Recognition of a Rieske domain-containing protein by a nanobody

The target was a Rieske domain-containing protein from Actinomycetota: MTKWTATFRLGELDSPRRFDAGGPAVLVSLIDGVPYAVEDSCLHRGASLASGVCRGGIITCPSHWWRYDLRDGALQGSPGQHLATFACRIVGDVVEVDLPEPVVAPSLREQLLAHARSGRSPDA

The starting binder was a nanobody of 125 residues: QVQLQESGGGTVQPGGSLKLSCSAAPEPGLEILLMGWFRQAPGQEREFVAGIIVSTGKTYYADSVKGRFTISRDNAMNAVYLQMNSVKAEDTAVYYCAAPVVYRAGGREYLEDYWGQGTQVTVSS

In silico complex, binder last:
């Protein structure tokens, strides 16, 4: 089940921003006045793209310099590999993203279990 | 155009140290986004070693070098350095300086990668 979720004001999107409210973390961007959202997890080792450098709608992941087109999530130079994308709209001056509903506020135990599953990735 | 010039390579004993330098000479109007180091051992693919984001100074390292290598930047000199400590035989490689660069042409932004010629580091006892 998905829900339109308020993320950032247009003025906050001079650069791409990570949004993480308990569901999947997404990178929200505004390119030529059009909002986009992709999963905020580099396909290489799952690093966040939020600290990366973005120009011309292409973000460079700082960990290994993998590059993605933020408009469609496509990994540059590797056809068929993509970040997940999410529908966006502008309501007033806020970008809304169509996201899965967040997990109910997890207990410490639930948070530790979630980290254990994500920590199965090498070097997490 | 950006010209990248590496220096500081050489032979070092295991457990020793070397410092690599890379100077950048960008033409006016070019913006360097990141500077960093890759390496390539014989028969291996070129692999990321360390990088620094020019605008924030934040640094990133491959796991194989974390805690042993330090990248730093001299903003005034347009230079980056790789301090290699506690070197191991597996650090033997040609080390390349690299810089992703943005330029504008015809109202569009373009990304282009510039690479140095490489400097050999050999770890041998």
């Amino acid at each position: 089940m998905t829900k339109w979720t308020a993320t950032f004001r247009l003025g906050e999107l001079d650069s791409p921003r990570r949004f993480d409210a308990g569901g999947p973390a997404v990178l929200v961007s505004l390119i030529d006045g059009v909002p986009y959202a992709v999963e905020d997890s580099c396909l290489h080792r799952g690093a966040s793209l939020a600290s990366g450098v973005c120009r011309g709608g292409i973000i460079t992941c700082p960990s290994h310099w993998w590059r993605y087109d933020l408009r469609d999530g496509a990994l540059q130079g590797s056809p068929g590999q993509h970040l997940a994308t999410f529908a966006c709209r502008i309501v007033g001056d806020v970008v809304e993203v169509d996201l899965p509903e967040p997990v109910v506020a997890p207990s410490l135990r639930e948070q530790l279990l979630a980290h254990a599953r994500s920590g199965r990735s090498p070097d997490a | 155009q950006v010209q990248l010039q590496e220096s500081g390579g050489g032979t070092v004993q295991p457990g020793g140290s070397l410092k690599l330098s890379c100077s950048a000479a960008p033409e006016p109007g070019l913006e360097i986004l990141l500077m960093g180091w890759f390496r390539q051992a014989p028969g291996q693919e070129r692999e990321f070693v360390a990088g620094i984001i020019v605008s924030t100074g934040k640094t990133y390292y491959a796991d194989s070098v974390k805690g042993r290598f330090t990248i730093s930047r001299d903003n005034a000199m347009n230079a980056v350095y790789l301090q290699m400590n506690s070197v191991k035989a597996e650090d033997t490689a040609v080390y390349y300086c690299a810089a992703p660069v943005v330029y504008r042409a015809g109202g569009r932004e373009y990304l282009e990668d510039y690479w140095g010629q490489g400097t050999q580091v050999t770890v041998s006892s």

The site spanned strands and loops of the target, where Val53, Ile58, Pro62 and Trp65 offered nonpolar surface and Arg55 and Arg67 offered positive charge. The nanobody met it with all three CDR loops and the framework residues Phe38 and Phe48. Numbering is sequential along each chain and follows no antibody scheme. All structures and binding changes were computed rather than measured.

The first round, G36P/P100E/V102T, altered binder Gly36 in CDR1, which grazed target Trp65, and Pro100 and Val102 in CDR3, which lay against target Trp65 and Arg55, respectively. The variant showed reduced predicted binding and could not be placed reliably on the target. A carboxylate beside the indole ring or a backbone strained by proline may have been responsible, but the effects could not be separated.

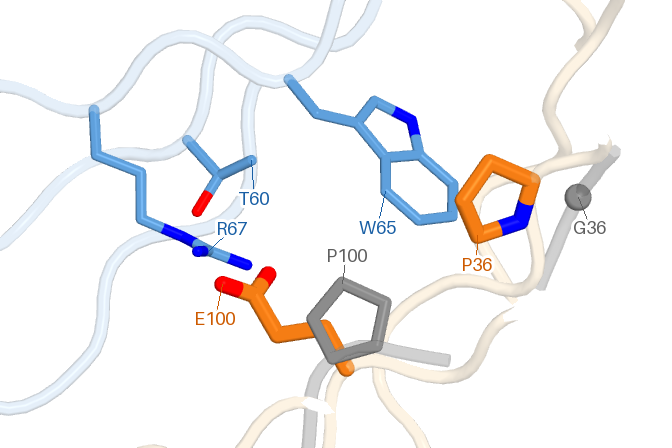
P100E and G36P, laid onto the earlier pose near target Thr60, Trp65 and Arg67, with old side chains in gray, new ones in orange and target residues in blue. The close-ups each come from a single predicted structure, whose polar contacts are dashed; the description keeps to bonds found in a majority of the models.

Round two tried E109V in CDR3, where binder Glu109 formed a hydrogen bond to the backbone of target Gly56. When the mutation was modeled, the complex was destabilized, and its geometry was left uncertain. A valine side chain cannot make that bond, and in the starting design it apparently gained too little in exchange.

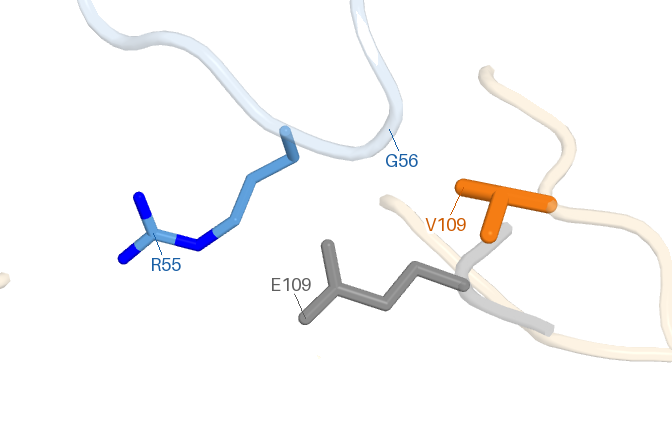
E109V beside target Arg55 and Gly56.

In round three, E31R/S55K/P100L replaced binder Glu31, which formed a salt bridge with target Arg55, binder Ser55, which had no lasting contact, and binder Pro100, which rested on target Trp65. The binder was predicted to end up binding worse, with no dependable pose. Turning an ion pair into two neighboring arginines was a plausible cause, although the reversal was never tested alone.

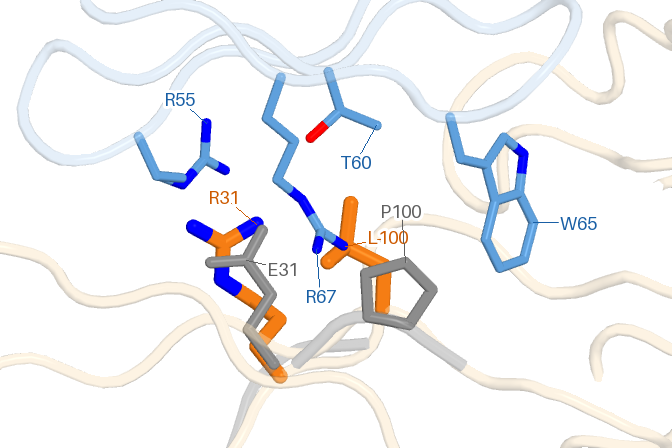
P100L and E31R, laid onto the earlier pose near target Arg55, Thr60, Trp65 and Arg67.

Round four made L33Q in CDR1, where binder Leu33 sat against target Val53 and Arg55. The L33Q variant showed reduced binding in the model, so the starting design remained the incumbent. No trustworthy contacts emerged, but a polar amide probably suited the valine and the aliphatic stem of the arginine less well than leucine did.

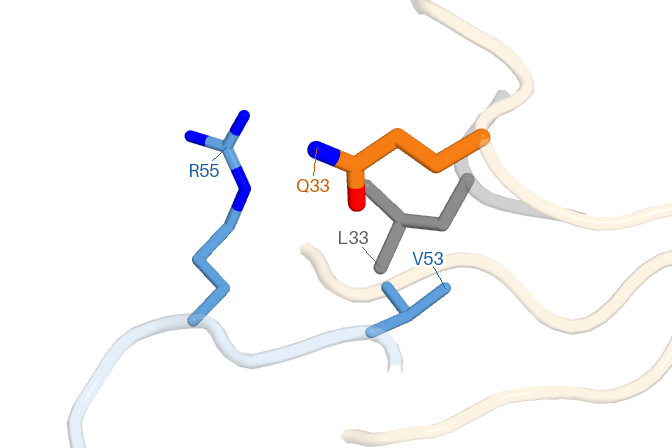
L33Q beside target Val53 and Arg55.

Round five introduced T56N/L111V. Binder Thr56 in CDR2 had no persistent partner, while Leu111 in CDR3 touched target Ile58 and Arg67. When the pair was modeled, the complex was stabilized, and the variant became the incumbent. Asn56 likewise found no partner, and Val111 kept only the Arg67 contact. Elsewhere, binder Leu34 reached target Pro62, binder Tyr60 lost its hydrogen bond to target Ser51, and binder Arg108 approached the like charge of target Arg71. The shorter valine may have let the interface resettle, but these mixed changes did not clearly explain the gain.

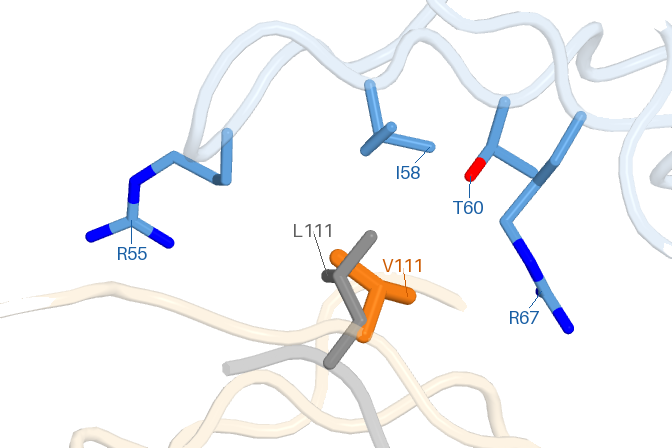
L111V among target Arg55, Ile58, Thr60 and Arg67.

Round six made P100L/V111L/E112Y, all in CDR3. Binder Pro100 lay on target Trp65, while Val111 pressed against target Arg67 and Glu112 only brushed it. The binder ended up with far worse predicted binding and no well-defined pose. All three side chains grew, so crowding was a reasonable suspicion, though no single mutation could be blamed.

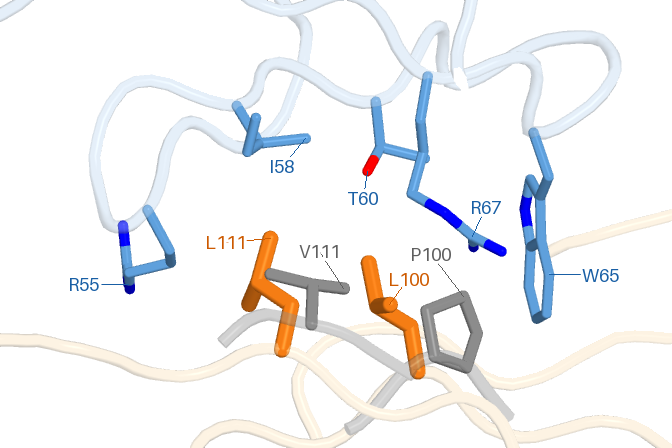
V111L and P100L with target Arg55, Ile58, Thr60, Trp65 and Arg67.

Round seven applied E109V to the incumbent carrying T56N/L111V, in which binder Glu109 formed a salt bridge with target Arg55. This variant showed improved predicted binding and was carried forward. Val109 settled against target Arg55 and Gly56, binder Glu31 added packing against Arg55, and binder Val111 reached target Ile58. The mutation had thus given opposite results on two backgrounds. Possibly the round-five mutations had positioned the loop so that valine could pack usefully, while Glu31 continued to balance the arginine's charge.

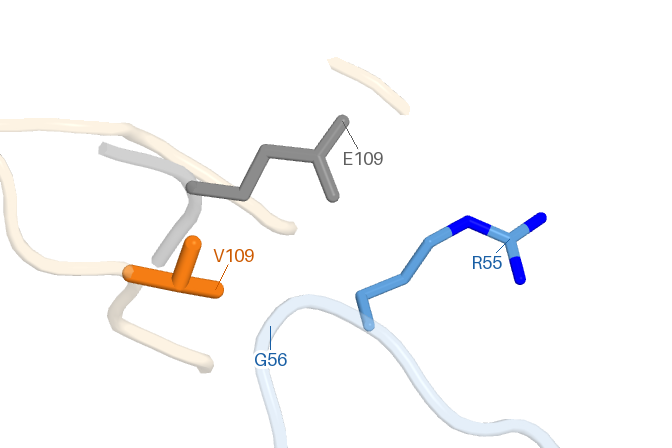
E109V with target Arg55 and Gly56.

In round eight, V102A/A105E/E112S changed three CDR3 residues of the binder. Val102 leaned on target Arg55, Ala105 made no regular contact, and Glu112 skimmed target Arg67. When these mutations were modeled, the complex was stabilized, and all three passed into the incumbent. Ala102 still touched Arg55, Glu105 had no steady partner, and Ser112 remained marginal. With the contacts essentially unchanged, the source of the gain was unclear.

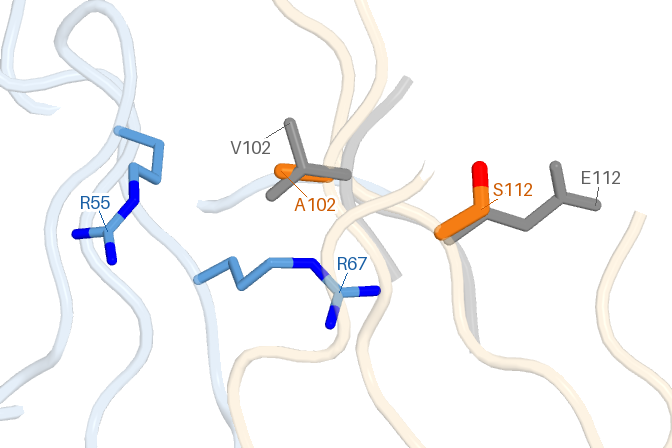
V102A and E112S near target Arg55 and Arg67.

Round nine tested L34F/I53L/D113M. Binder Leu34 in CDR1 touched target Val53, Thr60, Pro62 and Trp65, binder Ile53 in CDR2 shared Val53 and Pro62, and binder Asp113 in CDR3 formed a salt bridge with target Arg67. The binder was predicted to bind far worse, and no reliable arrangement was found. Methionine could not preserve the ion pair, and phenylalanine may have been too bulky for so enclosed a position.

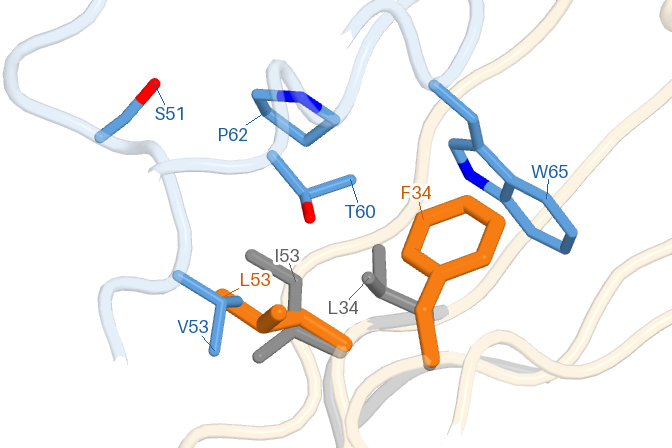
L34F and I53L, laid onto the earlier pose near target Ser51, Val53, Thr60, Pro62 and Trp65.

Round ten made S112W, replacing a binder serine that lay just within reach of target Arg67. The S112W variant showed reduced computed binding. Trp112 held no consistent contact with the target, so the large ring appeared to offer nothing. It may have disturbed the loop beside Asp113, but the contacts gave no clear explanation.

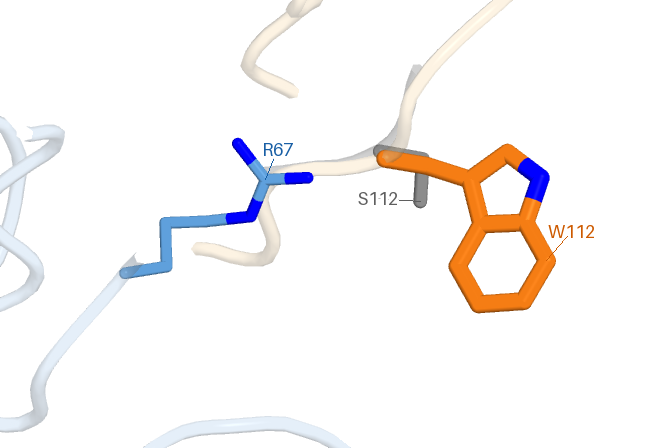
S112W near target Arg67.

In round eleven, L33F put an aromatic ring where binder Leu33 met target Val53 and Arg55. When L33F was modeled, the complex was destabilized. Phe33 retained both partners, but its neighbor Leu34 lost contact with target Val53 and Thr60. Together with the glutamine result, this suggested that position 33 needed both nonpolar character and a size that left Leu34 seated.

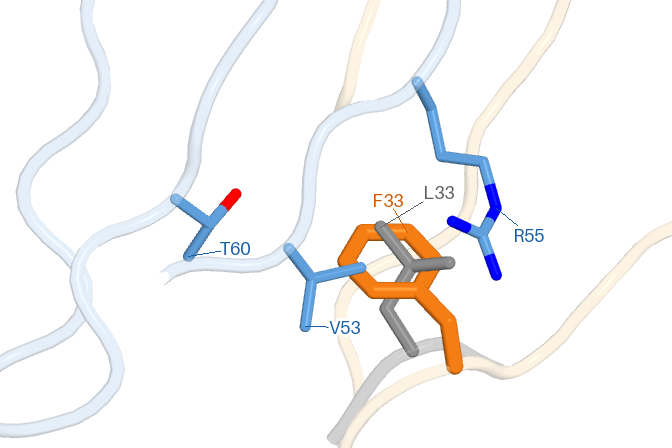
L33F beside target Val53, Arg55 and Thr60.

Round twelve introduced Y60Q/A102D. Binder Tyr60 in CDR2 lay against target Pro62, and binder Ala102 against target Arg55. The binder ended up binding far worse in the prediction, without a credible pose. Aromatic rings pack well on proline, so losing the tyrosine may have been costly. Aspartate might have paired with the arginine, but any such benefit did not rescue the combination.

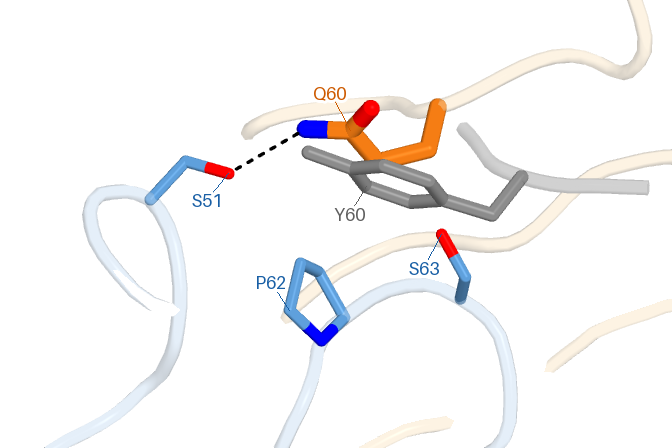
Y60Q near target Ser51, Pro62 and Ser63.

Round thirteen, L33M/L34N/I53L, altered three binder residues that converged on target Val53. Leu33 also touched target Arg55, Ile53 touched target Pro62, and Leu34 reached target Thr60, Pro62 and Trp65. The variant showed greatly reduced predicted binding, and its contacts could not be assigned. Placing asparagine in this largely nonpolar cluster was a likely burden, though the other mutations may have contributed.

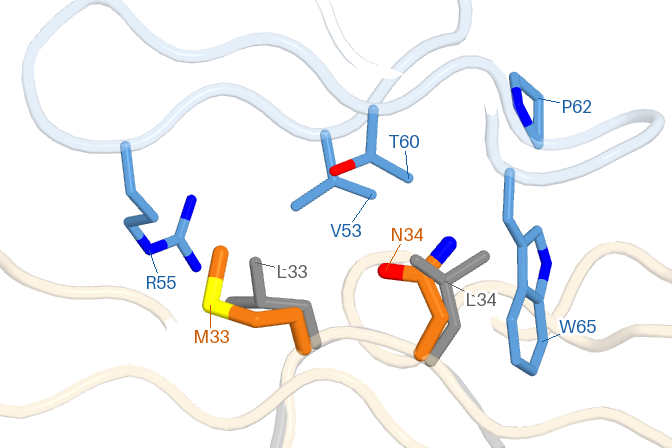
L34N and L33M, laid onto the earlier pose near target Val53, Arg55, Thr60, Pro62 and Trp65.

Round fourteen tried I53L alone, where binder Ile53 spanned target Val53 and Pro62. When it was modeled, the complex was destabilized. Leu53 kept Val53 but lost Pro62, and binder Leu34 parted from Val53. Because isoleucine and leucine are isomers, the position of the branch probably mattered more than size. The penalty was smaller than in rounds nine and thirteen, implying that the accompanying mutations had added to those losses.

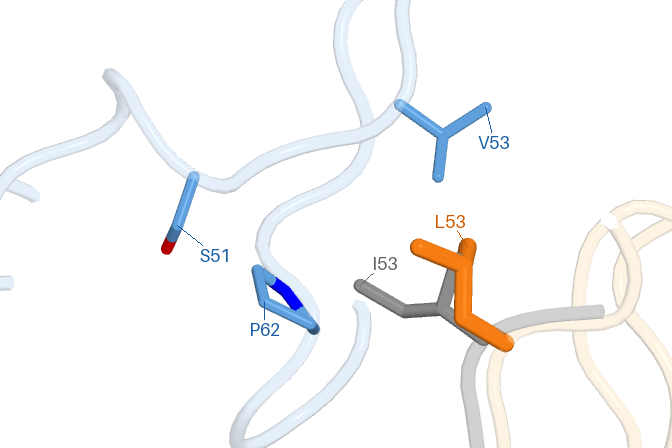
I53L beside target Ser51, Val53 and Pro62.

Round fifteen made P100L by itself, replacing the binder proline that rested on target Trp65. The binder ended up with weaker predicted binding. Leu100 touched target Thr60, Trp65 and Arg67, but binder Phe48 lost its contact with Trp65 and binder Glu31 its packing against target Arg55. The larger side chain seemed to gain local contacts at the expense of the wider fit, which may also have happened in rounds three and six.

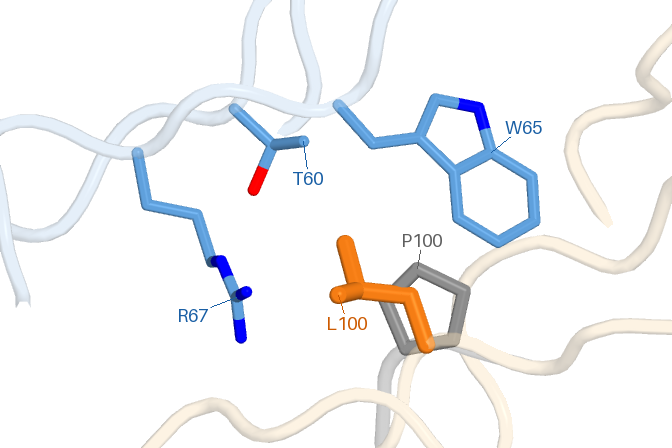
P100L among target Thr60, Trp65 and Arg67.

Round sixteen combined L33F/L34N/P100K. Binder Leu33 adjoined target Val53 and Arg55, Leu34 covered target Val53, Thr60, Pro62 and Trp65, and Pro100 shared that tryptophan. The variant showed sharply reduced binding in the model and adopted no convincing pose. Extra bulk, an amide and a positive charge probably disrupted the nonpolar center together, although their shares were unresolved.

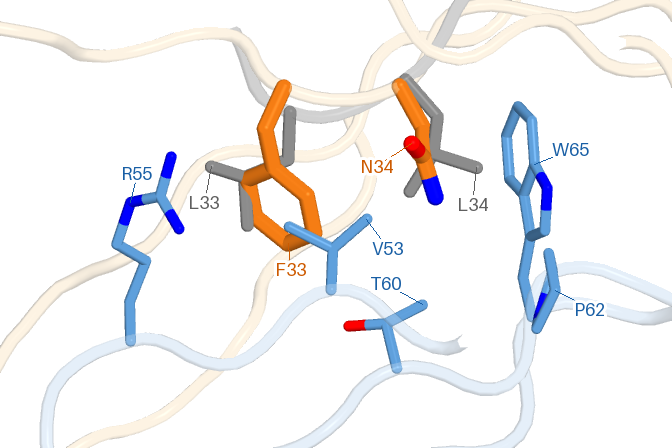
L34N and L33F, laid onto the earlier pose near target Val53, Arg55, Thr60, Pro62 and Trp65.

The best design overall was the incumbent from round eight, carrying T56N/V102A/A105E/E109V/L111V/E112S. It was predicted to bind far better than the starting nanobody, with moderate confidence in its modeled interface. Its sequence was: QVQLQESGGGTVQPGGSLKLSCSAAPEPGLEILLMGWFRQAPGQEREFVAGIIVSNGKTYYADSVKGRFTISRDNAMNAVYLQMNSVKAEDTAVYYCAAPVAYREGGRVYVSDYWGQGTQVTVSS

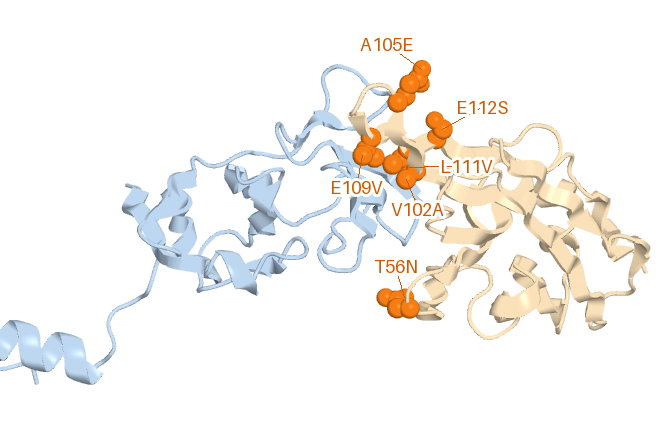
The whole final complex, with the target in pale blue, the binder in pale orange and the side chains that differ from the start as orange spheres.

The predictions favored a closely fitted nonpolar center. Binder Leu33, Leu34 and Ile53 gathered around target Val53, and Leu34, Ile53 and Tyr60 covered target Pro62. Binder Leu34, Phe38, Phe48, Ala98 and Pro100 surrounded target Trp65, with Phe48 extending to target Ser63 and His64. Single mutations supported leucine at binder position 33, isoleucine at 53 and compact proline at 100, whereas Leu34 and Tyr60 were changed only in combinations.

At the two target arginines, the favored design paired an acid with small nonpolar side chains. Target Arg55 met binder Glu31 together with Ala102 and Val109, and target Arg67 met binder Asp113 together with Val111, which also touched target Ile58. Valine at 109 was favored only once T56N/L111V was present. The predictions argued against added bulk at binder positions 33, 100 and 112, against polar or charged replacements in the nonpolar center, and, on evidence from combined mutations only, against giving up Glu31 or Asp113.